The starting design is a helical minibinder of 90 residues, set against a DUF2622 domain-containing protein from the Telluria group.

Target: MVNYIIHVSYAQPAADTLARLSDELHKYQVGSGIKAEDGRGYVLPAGSYVYHGKETINEVRDAIFRIADEIQHGGVKILVTEVTTASWTGLEELPALPDQAHQQPA

Starting design: QSLFEKLLKNPKFGPLEEAFEEYYEKYDPSSEELASLQFRLVILFTALEKADDPEAKKEIIERGKERFKEDFSDPIAAEKFEKALKELNQ

Here is the predicted structure of the unmutated complex.
């Protein structure tokens, strides 16, 4: 299993292109959040995604490109990076599960 | 429609459509299992679309067969996808 960070942009995106791309990628477990060691999740910058899987970096690159080009043809730019360590600042935290019980040991 | 649904309806991939529908009906997979399978099929379809020669297609199909063996706990399901992949190479 390999951890990938994926960056996608378009030369001239329409107003809804990145939102549509994110919605489609989420269907494939290609997500917009990155998890800290304490389990808290953070929202990646627009156009950035994470994928954890067995596929090679080139297979991931080509599949993401194919999906992105289907959303809006032309001008797709993509970078896929295999990561062991990531560091970030200024990212918004994903909300906790709304129905999660608050529990502390004695 | 998603790219996966468009690719699955392509007549060239008909054997995979039959295998996928049978898997869905018989195993009632979770959303996560479906998402993983669908992404791996998109990877496979994308590689097959880009392949320009029969030897490249053959390698892609063989790699796909090995990966699908790992995806299914039921060896009968894995074998049906393997058979579908062999029919694509015909």
């Amino acid at each position: 299993m390999v951890n990938y960070i994926i960056h996608v942009s378009y030369a001239q995106p329409a107003a809804d292109t990145l939102a549509r791309l994110s919605d489609e990628l989420h269907k494939y477990q290609v997500g917009s959040g990155i998890k800290a060691e304490d389990g808290r999740g953070y929202v990646l910058p627009a156009g950035s995604y994470v994928y954890h899987g067995k596929e090679t970096i080139n297979e991931v690159r080509d599949a993401i490109f194919r999906i992105a080009d289907e959303i809006q043809h032309g001008g797709v730019k993509i970078l896929v990076t295999e990561v062991t360590t990531a560091s970030w600042t200024g990212l918004e935290e994903l909300p906790a599960l709304p129905d999660q019980a608050h529990q502390q040991p004695a | 429609q998603s790219l996966f649904e468009k690719l699955l309806k392509n007549p060239k991939f008909g054997p995979l459509e039959e295998a996928f529908e049978e898997y869905y009906e018989k195993y009632d997979p979770s959303s996560e299992e479906l998402a993983s399978l669908q992404f791996r099929l998109v990877i496979l379809f994308t590689a097959l679309e880009k392949a320009d020669d029969p030897e490249a297609k053959k390698e892609i199909i063989e790699r796909g067969k090995e990966r699908f063996k790992e995806d299914f706990s039921d060896p009968i399901a894995a074998e049906k996808f393997e058979k579908a992949l062999k029919e694509l190479n015909q």

Every structure and binding outcome here is a computed prediction, not a laboratory measurement.

The binder's first and third helices cover a largely hydrophobic patch. Binder F4 rests on target Y28, L3 reaches target I67, and F39 sits among target Y28, V30, Y51, A63 and I64. Salt bridges surround them: binder K6, R40, E49 and K50 pair with target E70, E55, R66 and D62, respectively, while R63 and R67 on the binder's fourth helix share target E59.

## Design 1: E32→L

Binder E32, in helix 3, grazes target Q29. Does E32→L weaken or strengthen the association?

Result: It is predicted to weaken it. Leucine settles against Q29 and binder I43 gains contact with target A63, so the contacts do not explain the loss. The starting design remains the parent sequence, the best so far and the basis for further substitutions.

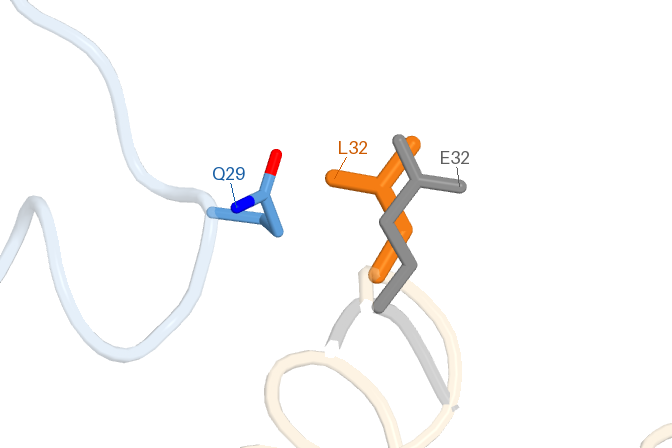
E32→L beside target Q29, with the old side chain gray, the new one orange and target residues blue. In every panel, a dashed line is a polar contact in that particular model; some don't hold up in repeat predictions, and the text doesn't count them.

## Design 2: L7→Q, A35→Y, Q38→F, R63→K

Binder L7 brushes target R66, A35 lies against target Y28 and Q29, Q38 also meets Y28, and R63 pairs with target E59. What happens to affinity when all four change?

Result: Predicted affinity falls sharply, and the parent sequence stays. The binder can no longer be placed reliably. Two new rings may crowd target Y28, though no single substitution can be blamed.

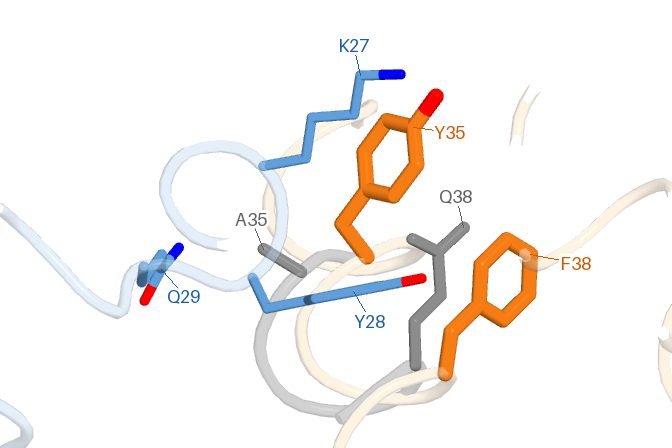
A35→Y and Q38→F with target K27, Y28 and Q29.

## Design 3: S2→T, L3→M, T46→V, R67→N

Binder S2 skims target E24 and Y28, and L3 contacts target E24, R66, I67 and E70. Binder T46 rests on target D62 and R66, while R67 pairs with target E59. Can you order this design without worrying about losing binding?

Result: Yes, binding is expected to improve, and all four substitutions enter the parent sequence. T2 meets target K27, M3 keeps leucine's contacts, V46 adds target A63, and N67 makes a backbone hydrogen bond with target K54, although binder V42 leaves target I67. Trading threonine's hydroxyl for a methyl plausibly suits the nonpolar A63, but the gain belongs to the set.

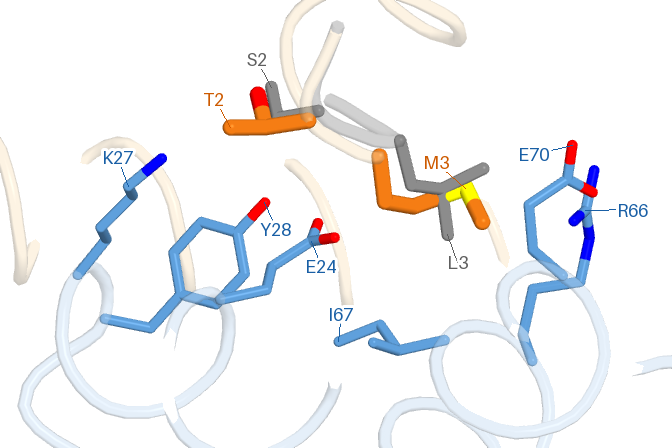
L3→M and S2→T with target E24, K27, Y28, R66, I67 and E70.

## Design 4: F4→M, V46→L, E70→W

Binder F4 leans on target Y28, V46 fits against target D62, A63 and R66, and the binder's own E70 pairs with target K54. Is this variant affinity-enhancing, affinity-reducing or neutral?

Result: Strongly affinity-reducing in the prediction, so it is dropped. M4 keeps a backbone hydrogen bond to Y28 but loses the packing, L46 leaves D62, and W70 touches K54 without a salt bridge. Binder M3 also loses its hydrogen bond to target E24. Any of these losses could contribute.

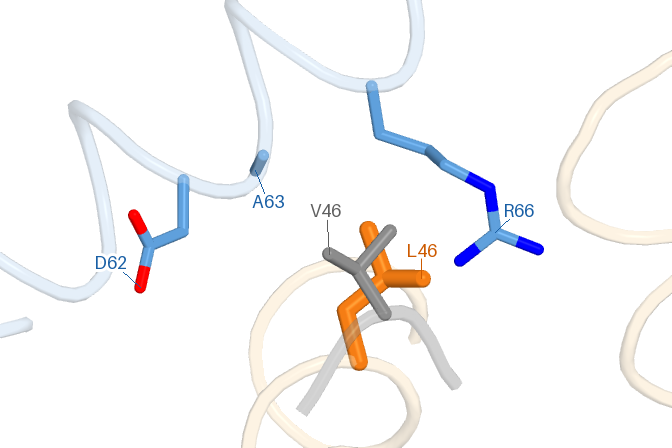
V46→L with target D62, A63 and R66.

## Design 5: F4→Y, I43→V, K50→L

Binder F4 contacts target Y28, I43 touches target E55, E59 and A63, and K50 now simply rests on target D62. Do these substitutions weaken or strengthen the association?

Result: They do neither appreciably, as modelled, and the parent sequence stays. Each new residue keeps its predecessor's partners, and the contacts gained and lost elsewhere may offset one another.

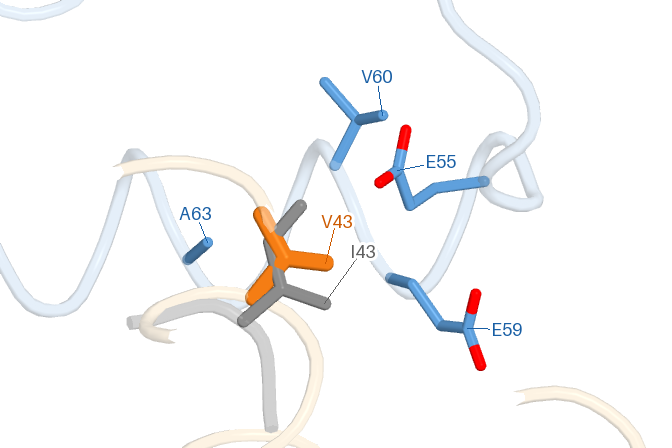
I43→V with target E55, E59, V60 and A63.

## Design 6: T2→Y, L7→N, F39→Y, E70→R

Binder T2 meets target K27, L7 grazes target R66, and binder E70 pairs with target K54. F39 nestles among target Y28, V30, Y51, A63 and I64. What happens to affinity with these four substitutions?

Result: Computed affinity falls steeply, no dependable binding arrangement emerges, and the design is set aside. A hydroxyl may be costly to bury in the hydrophobic pocket, and arginine may repel K54, but neither effect is isolated.

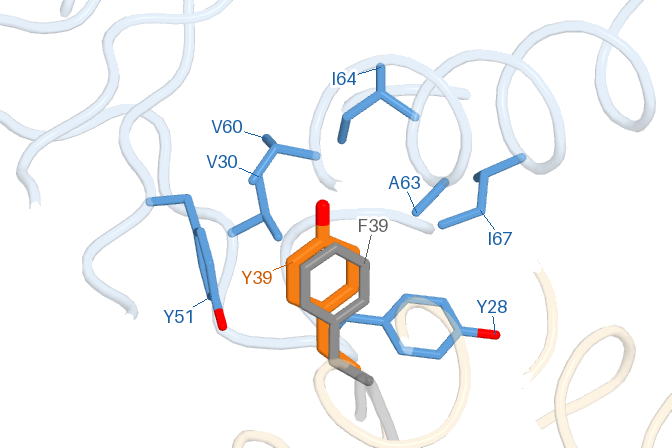
F39→Y among target Y28, V30, Y51, A63 and I64.

## Design 7: A47→Q

Binder A47, in helix 3, has no consistent contact with the target. Can you order A47→Q without fear of losing binding?

Result: Yes, predicted binding holds about steady. Glutamine reaches target E59 and hydrogen bonds to target D62. Such a bond may only repay the cost of displacing water and fixing a flexible side chain. The parent sequence keeps alanine.

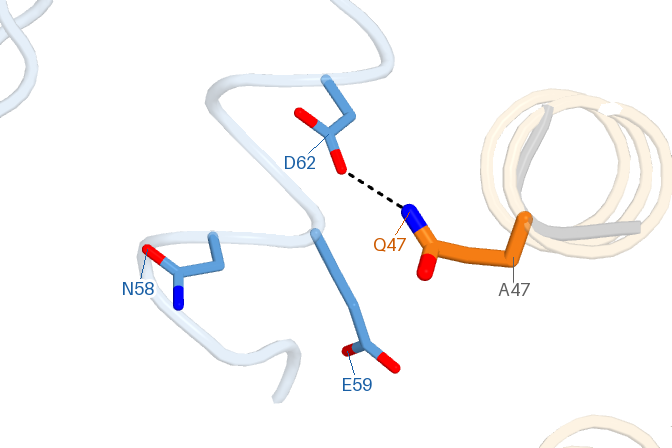
A47→Q with target N58, E59 and D62.

## Design 8: T2→I, M3→F, V46→K

Binder T2 touches target K27, M3 lies across target R66, I67 and E70, and V46 meets target D62, A63 and R66. Would you class this variant as affinity-enhancing, affinity-reducing or neutral?

Result: Affinity-reducing by a wide predicted margin, and it is discarded. The complex is too uncertain to read contacts from. Lysine would bring positive charge near R66, and a rigid ring may fit less well than methionine.

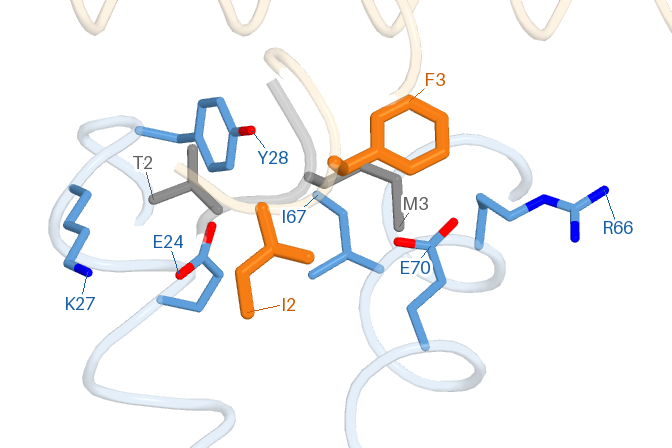
M3→F and T2→I with target E24, K27, Y28, R66, I67 and E70.

## Design 9: M3→E, I43→V, N67→L

Binder M3 covers target R66, I67 and E70, I43 contacts target E55, E59 and A63, and N67 hydrogen bonds with target K54. Does this variant weaken or strengthen the association?

Result: It weakens the modelled association and is not kept. E3 gains a salt bridge to R66 but sits near the like charge of target E70. V43 loses A63, and L67 loses the hydrogen bond. Placing a charge against hydrophobic target I67 may be part of the cost.

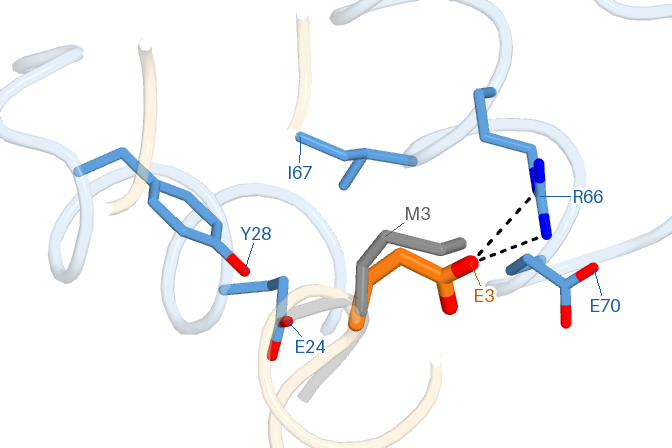
M3→E with target E24, Y28, R66, I67 and E70.

## Design 10: G64→K

Binder G64, in helix 4, makes no lasting target contact. What happens to affinity when G64→K is introduced?

Result: Predicted affinity rises, and K64 joins the parent sequence. Lysine takes over the salt bridge to target E55 from binder R40, and binder I43 gains contact with target Y51. A positive charge probably suits this acidic edge, and replacing glycine may also steady the helix.

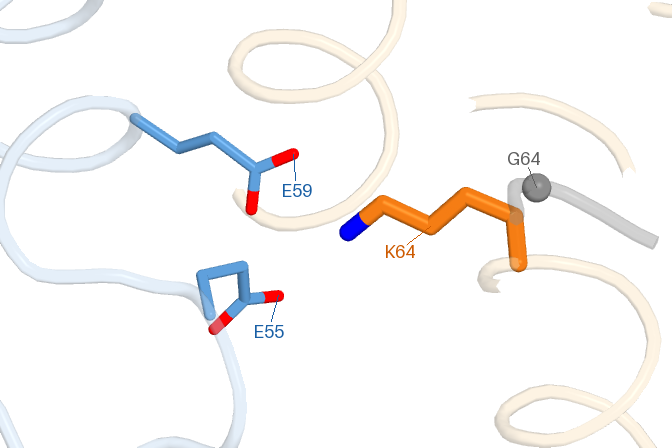
G64→K with target E55 and E59.

## Design 11: T2→N

In this parent sequence, binder T2 only skims target E24, K27 and Y28. Can you order T2→N and count on keeping binding?

Result: No, binding is expected to drop, so threonine stays. Asparagine remains at the fringe, while neighbouring M3 loses a backbone hydrogen bond it makes to target Y28 in the parent sequence. Position 2 may help to position the start of helix 1.

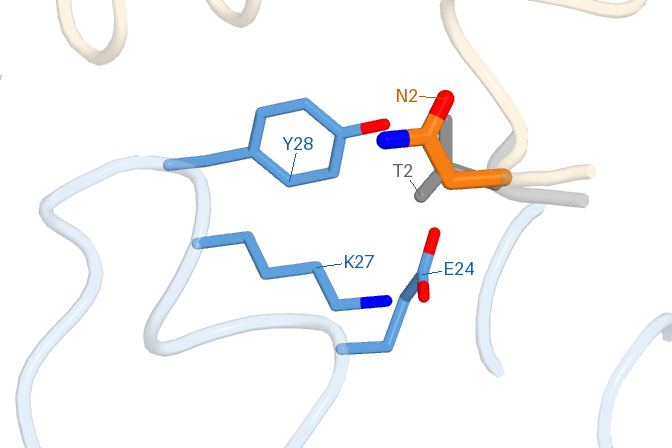
T2→N with target E24, K27 and Y28.

## Design 12: I43→V

Binder I43 now touches target Y51, E55, E59 and A63. Is I43→V alone affinity-enhancing, affinity-reducing or neutral?

Result: Markedly affinity-reducing, as computed, and isoleucine is retained. Valine falls short of Y51, and binder K64 switches from target E55 to E59. Design 5 tolerates valine, but alongside other substitutions and in a parent sequence lacking both K64 and this Y51 contact. The worth of one methyl group seems to depend on its surroundings.

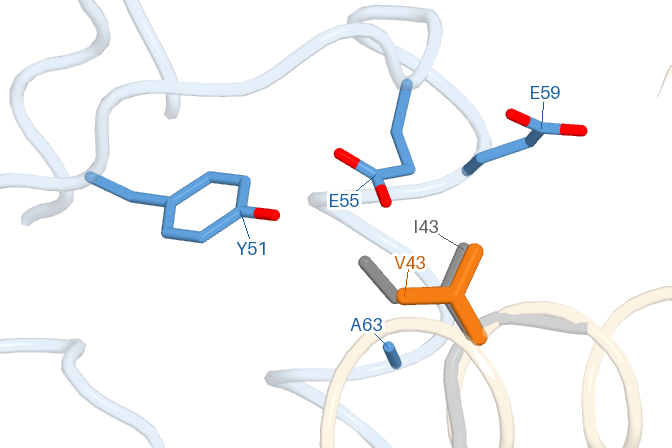
I43→V with target Y51, E55, E59 and A63.

## Design 13: F4→D

Binder F4 holds target Y28 through both packing and a backbone hydrogen bond. Does F4→D weaken or strengthen the association?

Result: It greatly weakens the predicted association, and F4 stays. Aspartate hardly reaches Y28, and binder positions 3 and 4 both lose their backbone hydrogen bonds to it. A short, charged side chain is probably a poor cover for an aromatic ring.

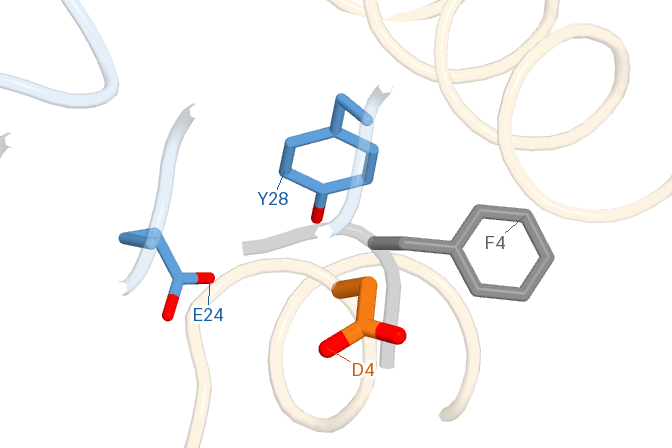
F4→D with target E24 and Y28.

## Design 14: F4→Y, P29→I, L85→M

Binder F4 sits on target Y28, whereas P29, in a binder loop, and L85, in helix 5, have no regular target partners. What happens to affinity when the three change together?

Result: Modelled affinity falls a long way, and the parent sequence stands. Y4 keeps its Y28 contacts, but binder K64 moves from target E55 to E59, and A35 leaves target Q29. Since design 5 tolerates tyrosine, the other two substitutions may disturb the binder's shape, though the cause is unresolved.

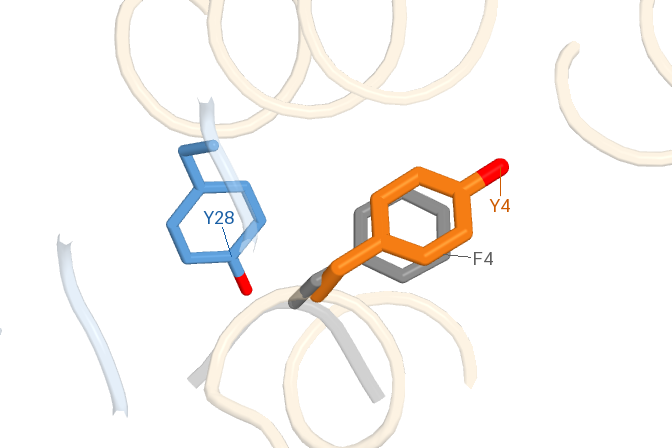
F4→Y with target Y28.

## Design 15: A35→G, K50→L, I60→V

Binder A35 rests against target Y28 and Q29, K50 touches target D62, and I60 has no steady partner on the target. Can you order this combination without worrying about binding?

Result: Yes, binding is predicted to improve, and all three substitutions are kept. G35 makes only glancing contact, L50 still meets D62, and V60 stays out of the interface. Binder T2 gains target E24, V42 shifts from target Y28 to I67, and M3 loses its hydrogen bond to Y28. The binder may settle a little differently, but these contacts give no clear explanation.

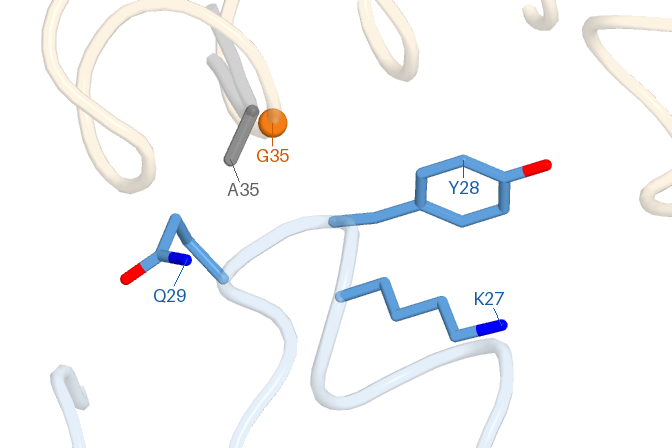
A35→G with target K27, Y28 and Q29.

## Design 16: M3→W, S31→Q, R63→H

Binder M3 spans target R66, I67 and E70, with a backbone hydrogen bond to target E24. Binder S31 brushes target Q29, and R63 pairs with target E59. Is this variant affinity-enhancing, affinity-reducing or neutral?

Result: It is predicted to be severely affinity-reducing and is not adopted. W3 loses I67 and the hydrogen bond, H63 loses the salt bridge, and Q31 remains peripheral. Binder K6 also loses its salt bridge to target E70, and I43 leaves target Y51. Tryptophan may be too bulky here and histidine too short and weakly charged, but their effects cannot be separated.

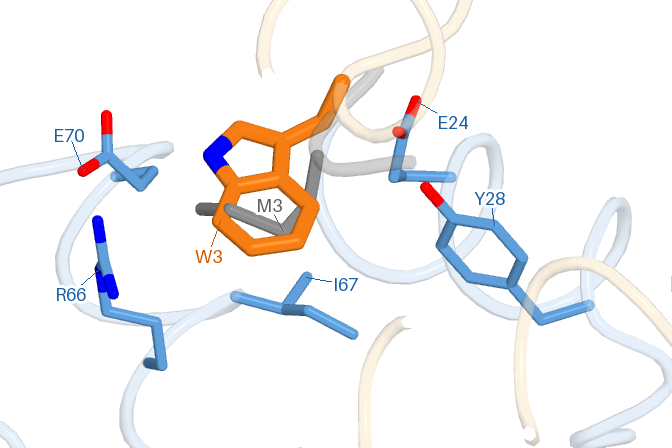
M3→W with target E24, Y28, R66, I67 and E70.

## What this target wants

Design 15 is the best overall, with far stronger predicted binding than the start and a confidently modelled interface. It carries S2→T, L3→M, A35→G, T46→V, K50→L, I60→V, G64→K and R67→N.

Final design: QTMFEKLLKNPKFGPLEEAFEEYYEKYDPSSEELGSLQFRLVILFVALELADDPEAKKEVIERKKENFKEDFSDPIAAEKFEKALKELNQ

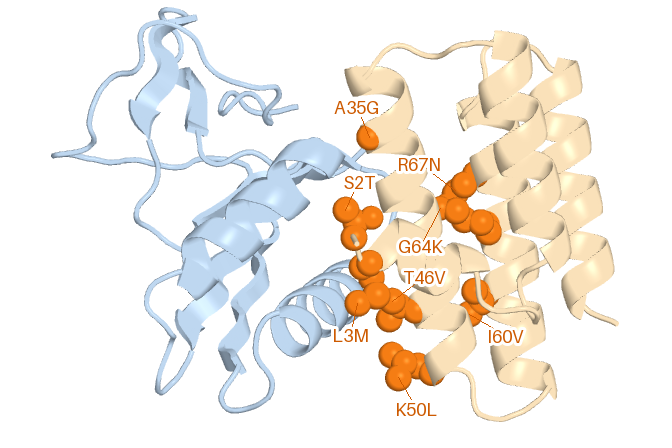
The final complex, with the target pale blue, the binder pale orange and side chains that differ from the start as orange spheres.

The predictions favor a closely fitted hydrophobic centre. On the binder, that means an aromatic ring at position 4 against target Y28, phenylalanine at 39 among target Y28, V30, Y51 and I64, and isoleucine at 43, long enough to reach Y51. Flexible methionine at 3 covers target I67, and compact valine at 46 meets target A63. Of these, only positions 4 and 43 are tested by single substitutions.

Around that centre, they favor complementary charges: binder K6, R63 and K64 facing target E70, E59 and E55, binder E49 facing target R66, and binder E70 and D71 facing target K54. Threonine is preferred to asparagine at binder position 2.

They argue against aspartate at binder position 4 and against shortening I43 once K64 is present. With less certainty, because the substitutions come in groups, they also disfavor charge or large rings at 3, lysine or leucine at 46, added rings at 35 and 38, and a hydroxyl at 39. An extra contact at the rim, as at binder positions 32 and 47, is not enough by itself to improve predicted binding.